# Tuning a nanobody against a bacterial dehydratase

The target was a 3-hydroxyacyl-ACP dehydratase from Bacteroidota, a type of enzyme used in fatty acid synthesis. The site combined an N-terminal strand, nearby loops and a helix face.

Target sequence: MEYEFIVEINPDDTLFQGHFPGRPVLPGVCTIQIVKECICSVLGKDLHFMNISQCKFIGMVDPQIDNRLTITFSYKNDEEQKTMVNASVSNADRVVSKIKAALV

Starting nanobody: QVQLQESGGGLVQPGGSLRLSCAASGDISSALALGWYRQSPGKQRELVATIFPLFGTAHVYSVKGRFTISRENAKNAWYLQMNSLKPEDTGVYYCHAWWSGRPGSWGQGTQVTVSS

Residues are numbered sequentially along each chain, without an antibody numbering scheme. Every structure and outcome here was computed by a model, and none was measured.

Initially, the nanobody's CDR2 paired backbone to backbone with target Ile6 and Glu8, its framework covered target Phe5, Ser41 and Val42, and its CDR3 reached target Cys40 and Asp46. Each trial altered the parent, meaning the best nanobody so far.

## 1. Positions 55 and 102

Tyrosine went in place of both Phe55, which lay against target Ile34 and Glu37 from CDR2, and Arg102, which grazed target Asp46 from CDR3. Predicted affinity fell. The model could not place the variant confidently, and neither substitution could be blamed individually.

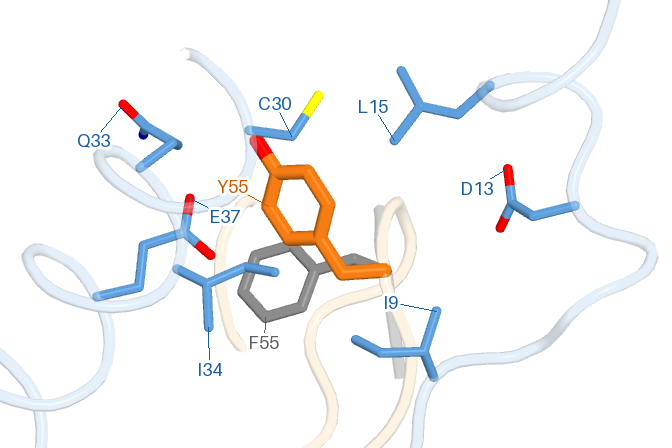
Tyrosine (orange) in place of Phe55 (gray), with target residues including Ile34 and Glu37 in blue. These views use one predicted model apiece and draw its polar contacts as dashes; the text goes by what most predictions agree on, which may be fewer bonds.

## 2. Positions 32 and 55

Lysine stood in place of CDR1's Leu32, which brushed target Glu37, and asparagine in place of Phe55. Computed binding went down sharply, with no reliable pose. Losing the ring against target Ile34 may have mattered, though lysine could also have contributed.

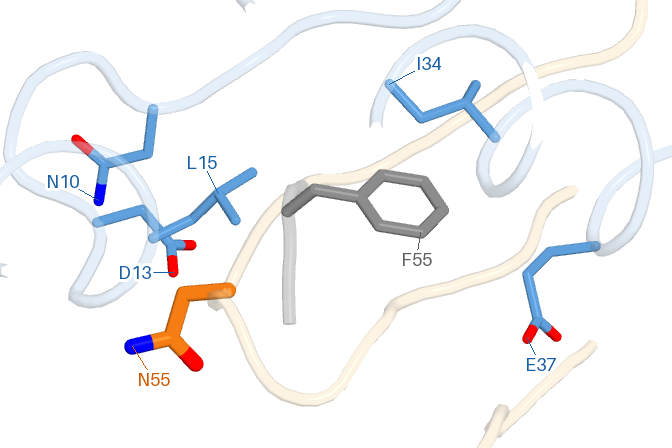
Asparagine in place of Phe55, overlaid on the parent's pose near target Leu15, Ile34 and Glu37.

## 3. Position 52

Leucine was tried in place of Phe52, a CDR2 residue resting on target Glu37 and Cys38. The variant was far inferior by the score, and its placement was uncertain. Leucine probably covered the helix less well than a broad ring.

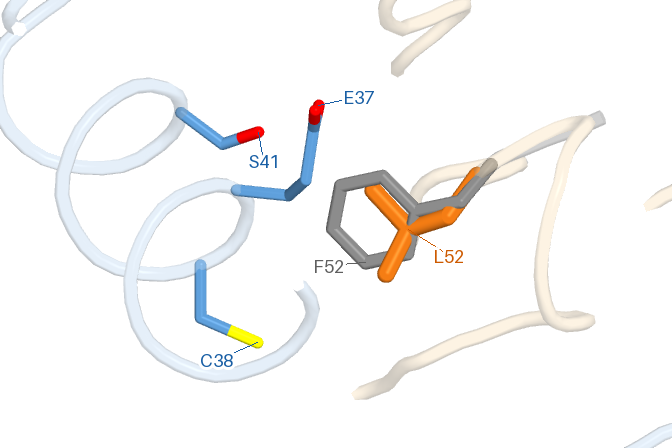
Leucine in place of Phe52, beside target Glu37, Cys38 and Ser41.

## 4. Position 55

Aspartate in place of Phe55 was the sole substitution, at the contact with target Ile34 and Glu37. It underperformed badly in silico and gave no dependable pose. A carboxylate likely suited neither the hydrophobic isoleucine nor the acidic glutamate.

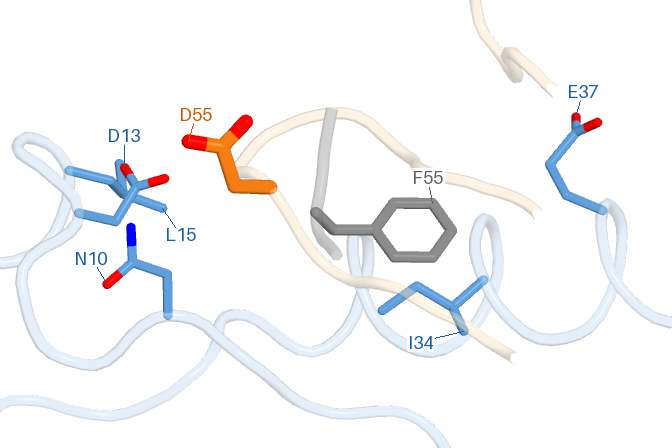
Aspartate in place of Phe55, near target Asp13, Ile34 and Glu37.

## 5. Position 53

Tyrosine went in place of CDR2's Pro53, which only skimmed target Asp13. Predicted affinity fell steeply, and no convincing complex emerged. So faint a contact explained little, but proline's rigidity may have shaped the loop.

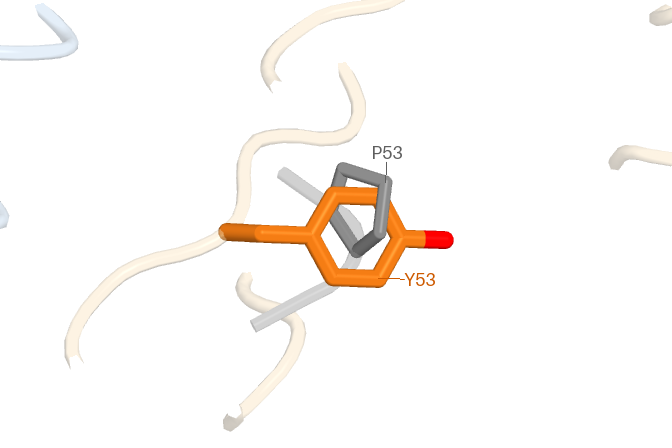
Tyrosine in place of Pro53, overlaid on the parent's pose, with no target residue close enough to draw.

## 6. Position 54

This trial put arginine in place of Leu54, a CDR2 residue in light contact with target Asp13 and Leu15. Computed binding went up, and the variant became the parent. Arg54 formed a salt bridge with target Glu37 and a backbone hydrogen bond with target Leu15. Positive charge plausibly suited these acidic surroundings.

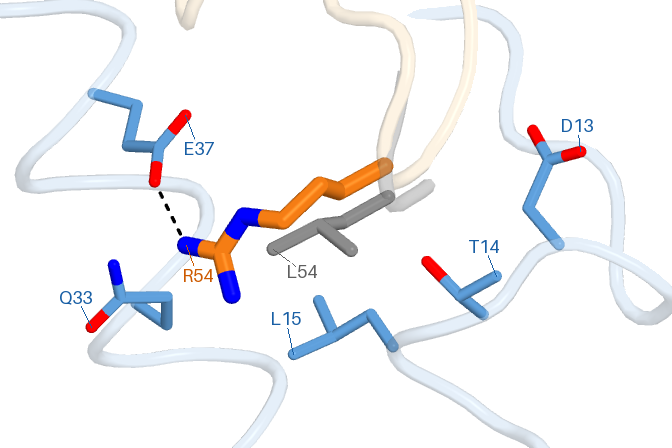
Arginine in place of Leu54, near target Asp13, Leu15 and Glu37.

## 7. Position 56

Aspartate was placed at CDR2's Gly56, whose backbone hydrogen-bonded to target Asp13. By the score, the result was much inferior, and it lacked a trustworthy pose. Adding a side chain may have strained the turn, perhaps compounded by charge repulsion.

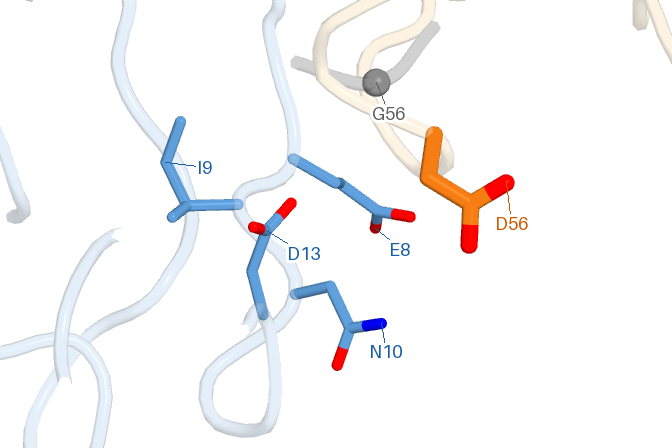
Aspartate in place of Gly56, near target Glu8, Asn10 and Asp13.

## 8. Position 54

Proline stood in place of Arg54, which held target Leu15 and Glu37. Predicted affinity dropped heavily, leaving the pose unresolved. Proline has no charge or backbone NH, and probably also distorted the loop.

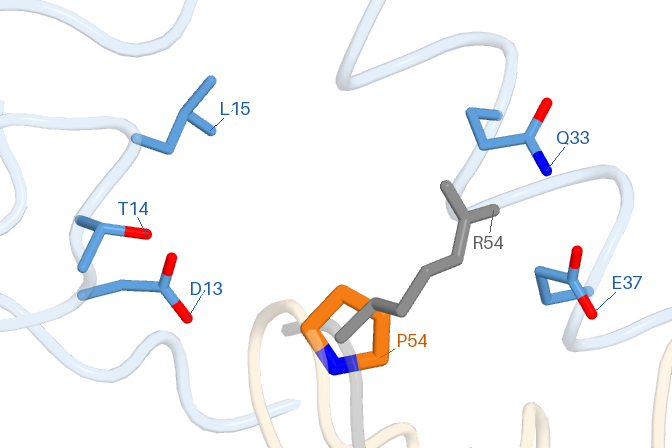
Proline in place of Arg54, near target Leu15 and Glu37.

## 9. Positions 52 and 53

Alanine went in place of Phe52, now touching target Glu37, Cys38 and Ser41, and lysine in place of Pro53, near target Asp13. The pair greatly underperformed in silico, without a credible pose. Losing either the aromatic surface or the proline's stiffness could have been responsible.

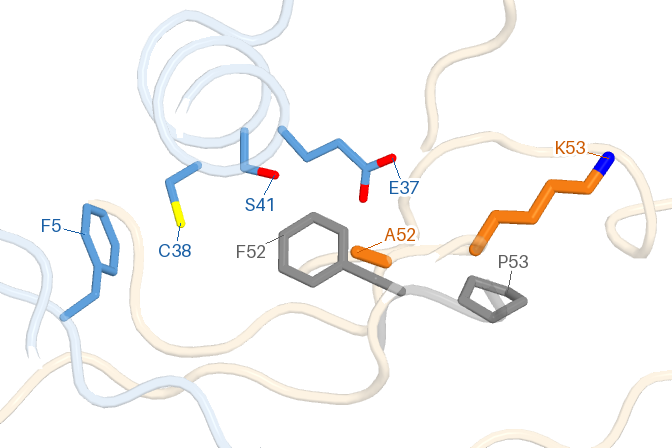
Alanine and lysine in place of Phe52 and Pro53, with target Glu37, Cys38 and Ser41.

## 10. Position 56

Asparagine was tried in place of Gly56, the backbone partner of target Asp13. Computed binding went far down, and the model found no secure placement. Since a neutral residue fared like aspartate, the turn probably needed glycine's small size or flexibility.

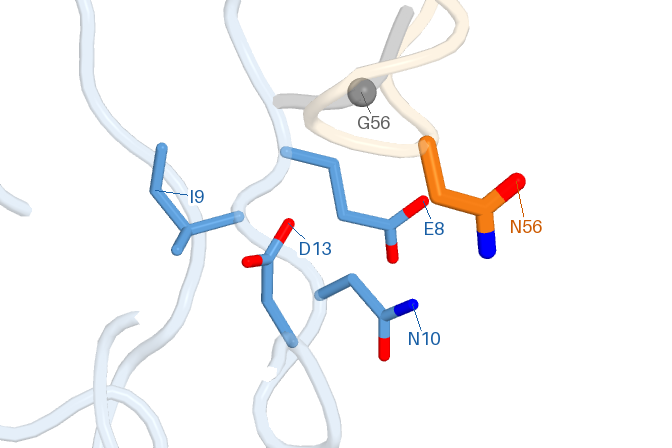
Asparagine in place of Gly56, near target Asn10 and Asp13.

## 11. Position 52

Leucine in place of Phe52 returned, this time on the Arg54 parent, where the ring spanned target Glu37, Cys38 and Ser41. It was inferior by the score. Leu52 retained only Glu37. Binder Arg54 lost its backbone bond, while Phe55 traded target Val7 and Phe16 for Gln33, suggesting that the ring at 52 also supported its neighbours.

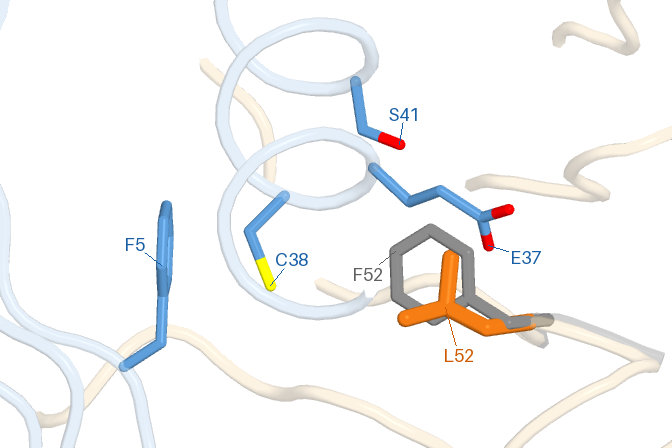
Leucine in place of Phe52, with target Phe5, Glu37, Cys38 and Ser41.

## 12. Positions 32 and 98

Serine went in place of Leu32, marginally touching target Glu37, and arginine in place of CDR3's Trp98, which leaned on target Cys40 and Asp46. Predicted affinity rose, and both were carried forward.

Ser32 remained peripheral. Arg98 kept the tryptophan's contacts, reached target Lys45, formed a salt bridge with Glu37, and hydrogen-bonded to Ser41 and the Glu37 backbone. Elsewhere, binder Tyr61 gained a backbone bond to target Glu4, while His59 stopped packing against target Ile6. Arginine's polar network was a plausible explanation, but neither substitution was tested alone.

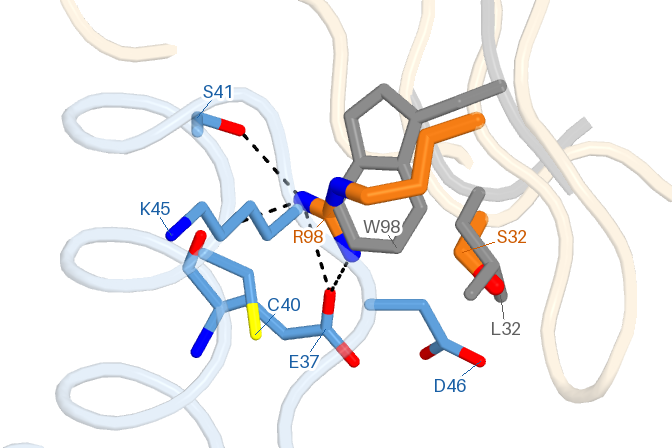
Arginine in place of Trp98 and serine in place of Leu32, with target Glu37, Cys40, Ser41 and Asp46.

## 13. Position 50

Leucine stood in place of CDR2's Thr50, which just reached target Ser41. Computed binding went down. Leu50 pressed against Ser41 and the pose moved. Binder Thr57 gained hydrogen bonds to target Asn10 and Asp13, but framework Tyr37 and Leu47 lost packing on the helix. The extra bulk may have levered them away.

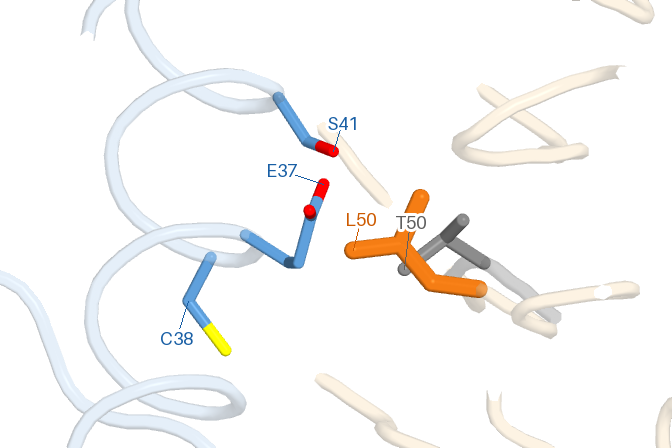
Leucine in place of Thr50, near target Glu37, Cys38 and Ser41.

## 14. Positions 55 and 100

Tyrosine went in place of Phe55, and alanine in place of CDR3's Ser100. Phe55 now contacted target Val7, Leu15, Phe16, Ile34 and Glu37, with a backbone bond to Asn10, while Ser100 grazed target Asp46 and His48. Predicted affinity was about unchanged, so the parent stayed. In a shifted pose, Tyr55 touched only target Gln33 and Ile34. New hydrogen bonds from binder Gly56 and Thr57 may have offset the losses.

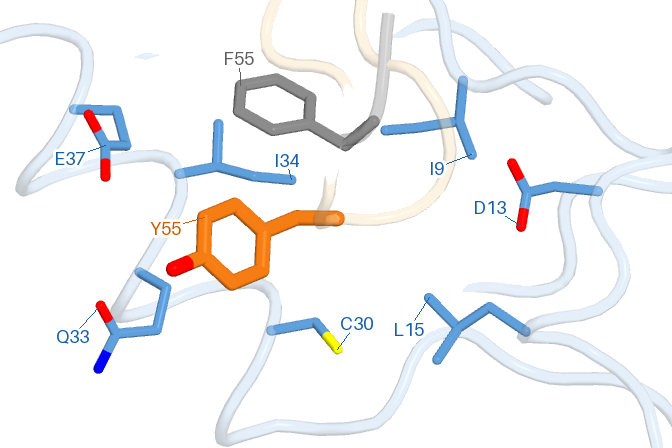
Tyrosine in place of Phe55, near target Leu15, Gln33 and Ile34.

## 15. Position 52

Tryptophan was tried in place of Phe52, over target Glu37, Cys38 and Ser41. It roughly matched the parent in silico and was not kept. Trp52 added packing on target Val7 and a hydrogen bond to Ser41, but binder Phe55, Tyr61 and Arg98 each lost an interaction. A larger ring apparently fitted without net benefit.

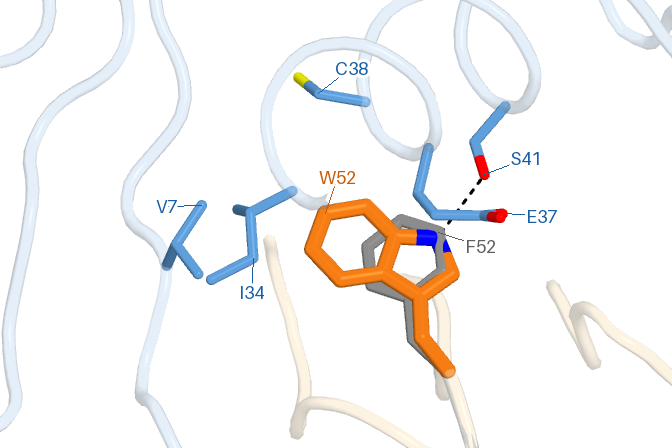
Tryptophan in place of Phe52, among target Val7, Glu37, Cys38 and Ser41.

## 16. Positions 28 and 55

Valine went in place of CDR1's Ile28, which had no consistent target contact, and tyrosine in place of Phe55, between the target's Leu15 and Ile34. Computed binding held about level, and the parent remained. Val28 stayed clear of the target. Tyr55 kept the Asn10 backbone bond and exchanged target Val7 and Phe16 for Cys30 and Gln33. Either ring seemed acceptable in this parent.

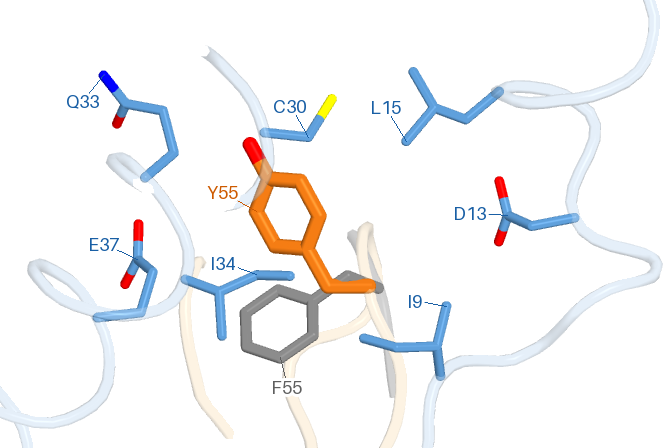
Tyrosine in place of Phe55, near target Leu15, Cys30, Gln33 and Ile34.

## 17. Position 54

Lysine stood in place of Arg54, which now packed and backbone-bonded with target Leu15 but no longer bridged to Glu37. The two were comparable by the score, and arginine was retained. Lys54 only brushed target Asp13 and Leu15, while binder Phe55 and His59 gained contacts. Positive charge may have mattered more than any particular bond.

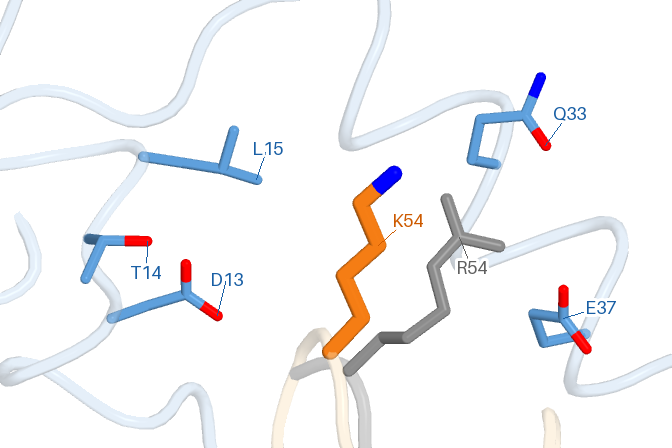
Lysine in place of Arg54, near target Asp13, Leu15 and Glu37.

## 18. Position 99

Phenylalanine went in place of CDR3's Trp99, which scarcely touched target Asp46. The variant outperformed the parent in silico and was kept. Phe99 was equally peripheral. Binder His59 regained packing on target Ile6 and Tyr61 lost its backbone bond to target Glu4, so the contacts offered no clear explanation.

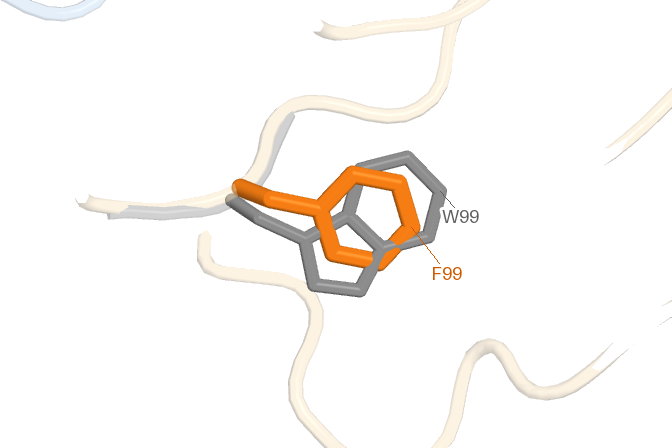
Phenylalanine in place of Trp99, with no target residue close enough to draw.

## The resulting design

The best design carried Ser32, Arg54, Arg98 and Phe99. Its interface was confidently modelled, and its predicted affinity was far above that of the start.

Final nanobody: QVQLQESGGGLVQPGGSLRLSCAASGDISSASALGWYRQSPGKQRELVATIFPRFGTAHVYSVKGRFTISRENAKNAWYLQMNSLKPEDTGVYYCHARFSGRPGSWGQGTQVTVSS

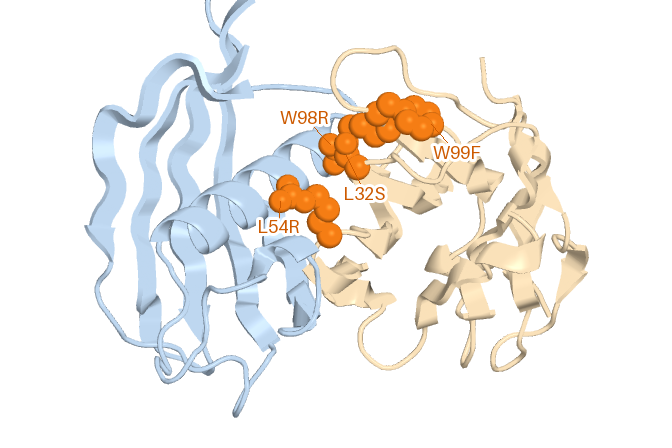
The final complex, with the target pale blue, the nanobody pale orange and substituted side chains as orange spheres.

## What this target wants

The predictions favored a CDR2 whose backbone ran along the target, with binder Thr57 and His59 pairing with target Glu8 and Ile6, and Arg54 to Gly56 bonding to the stretch from target Asn10 to Leu15. Framework Tyr37, Leu47, Val60 and Tyr61 held the helix and strand alongside.

They favored aromatic side chains at binder position 52, over target Glu37, Cys38 and Ser41, and at 55, against the hydrophobic patch around target Leu15 and Ile34. Arginine or lysine suited position 54. Arginine at 98, tested only with Ser32, complemented target Glu37 and Ser41, and phenylalanine was preferred to tryptophan at 99.

The predictions disfavored smaller, nonaromatic residues at 52, aspartate at 55, proline at 54, leucine's bulk at 50, and every replacement tried for Pro53 or Gly56.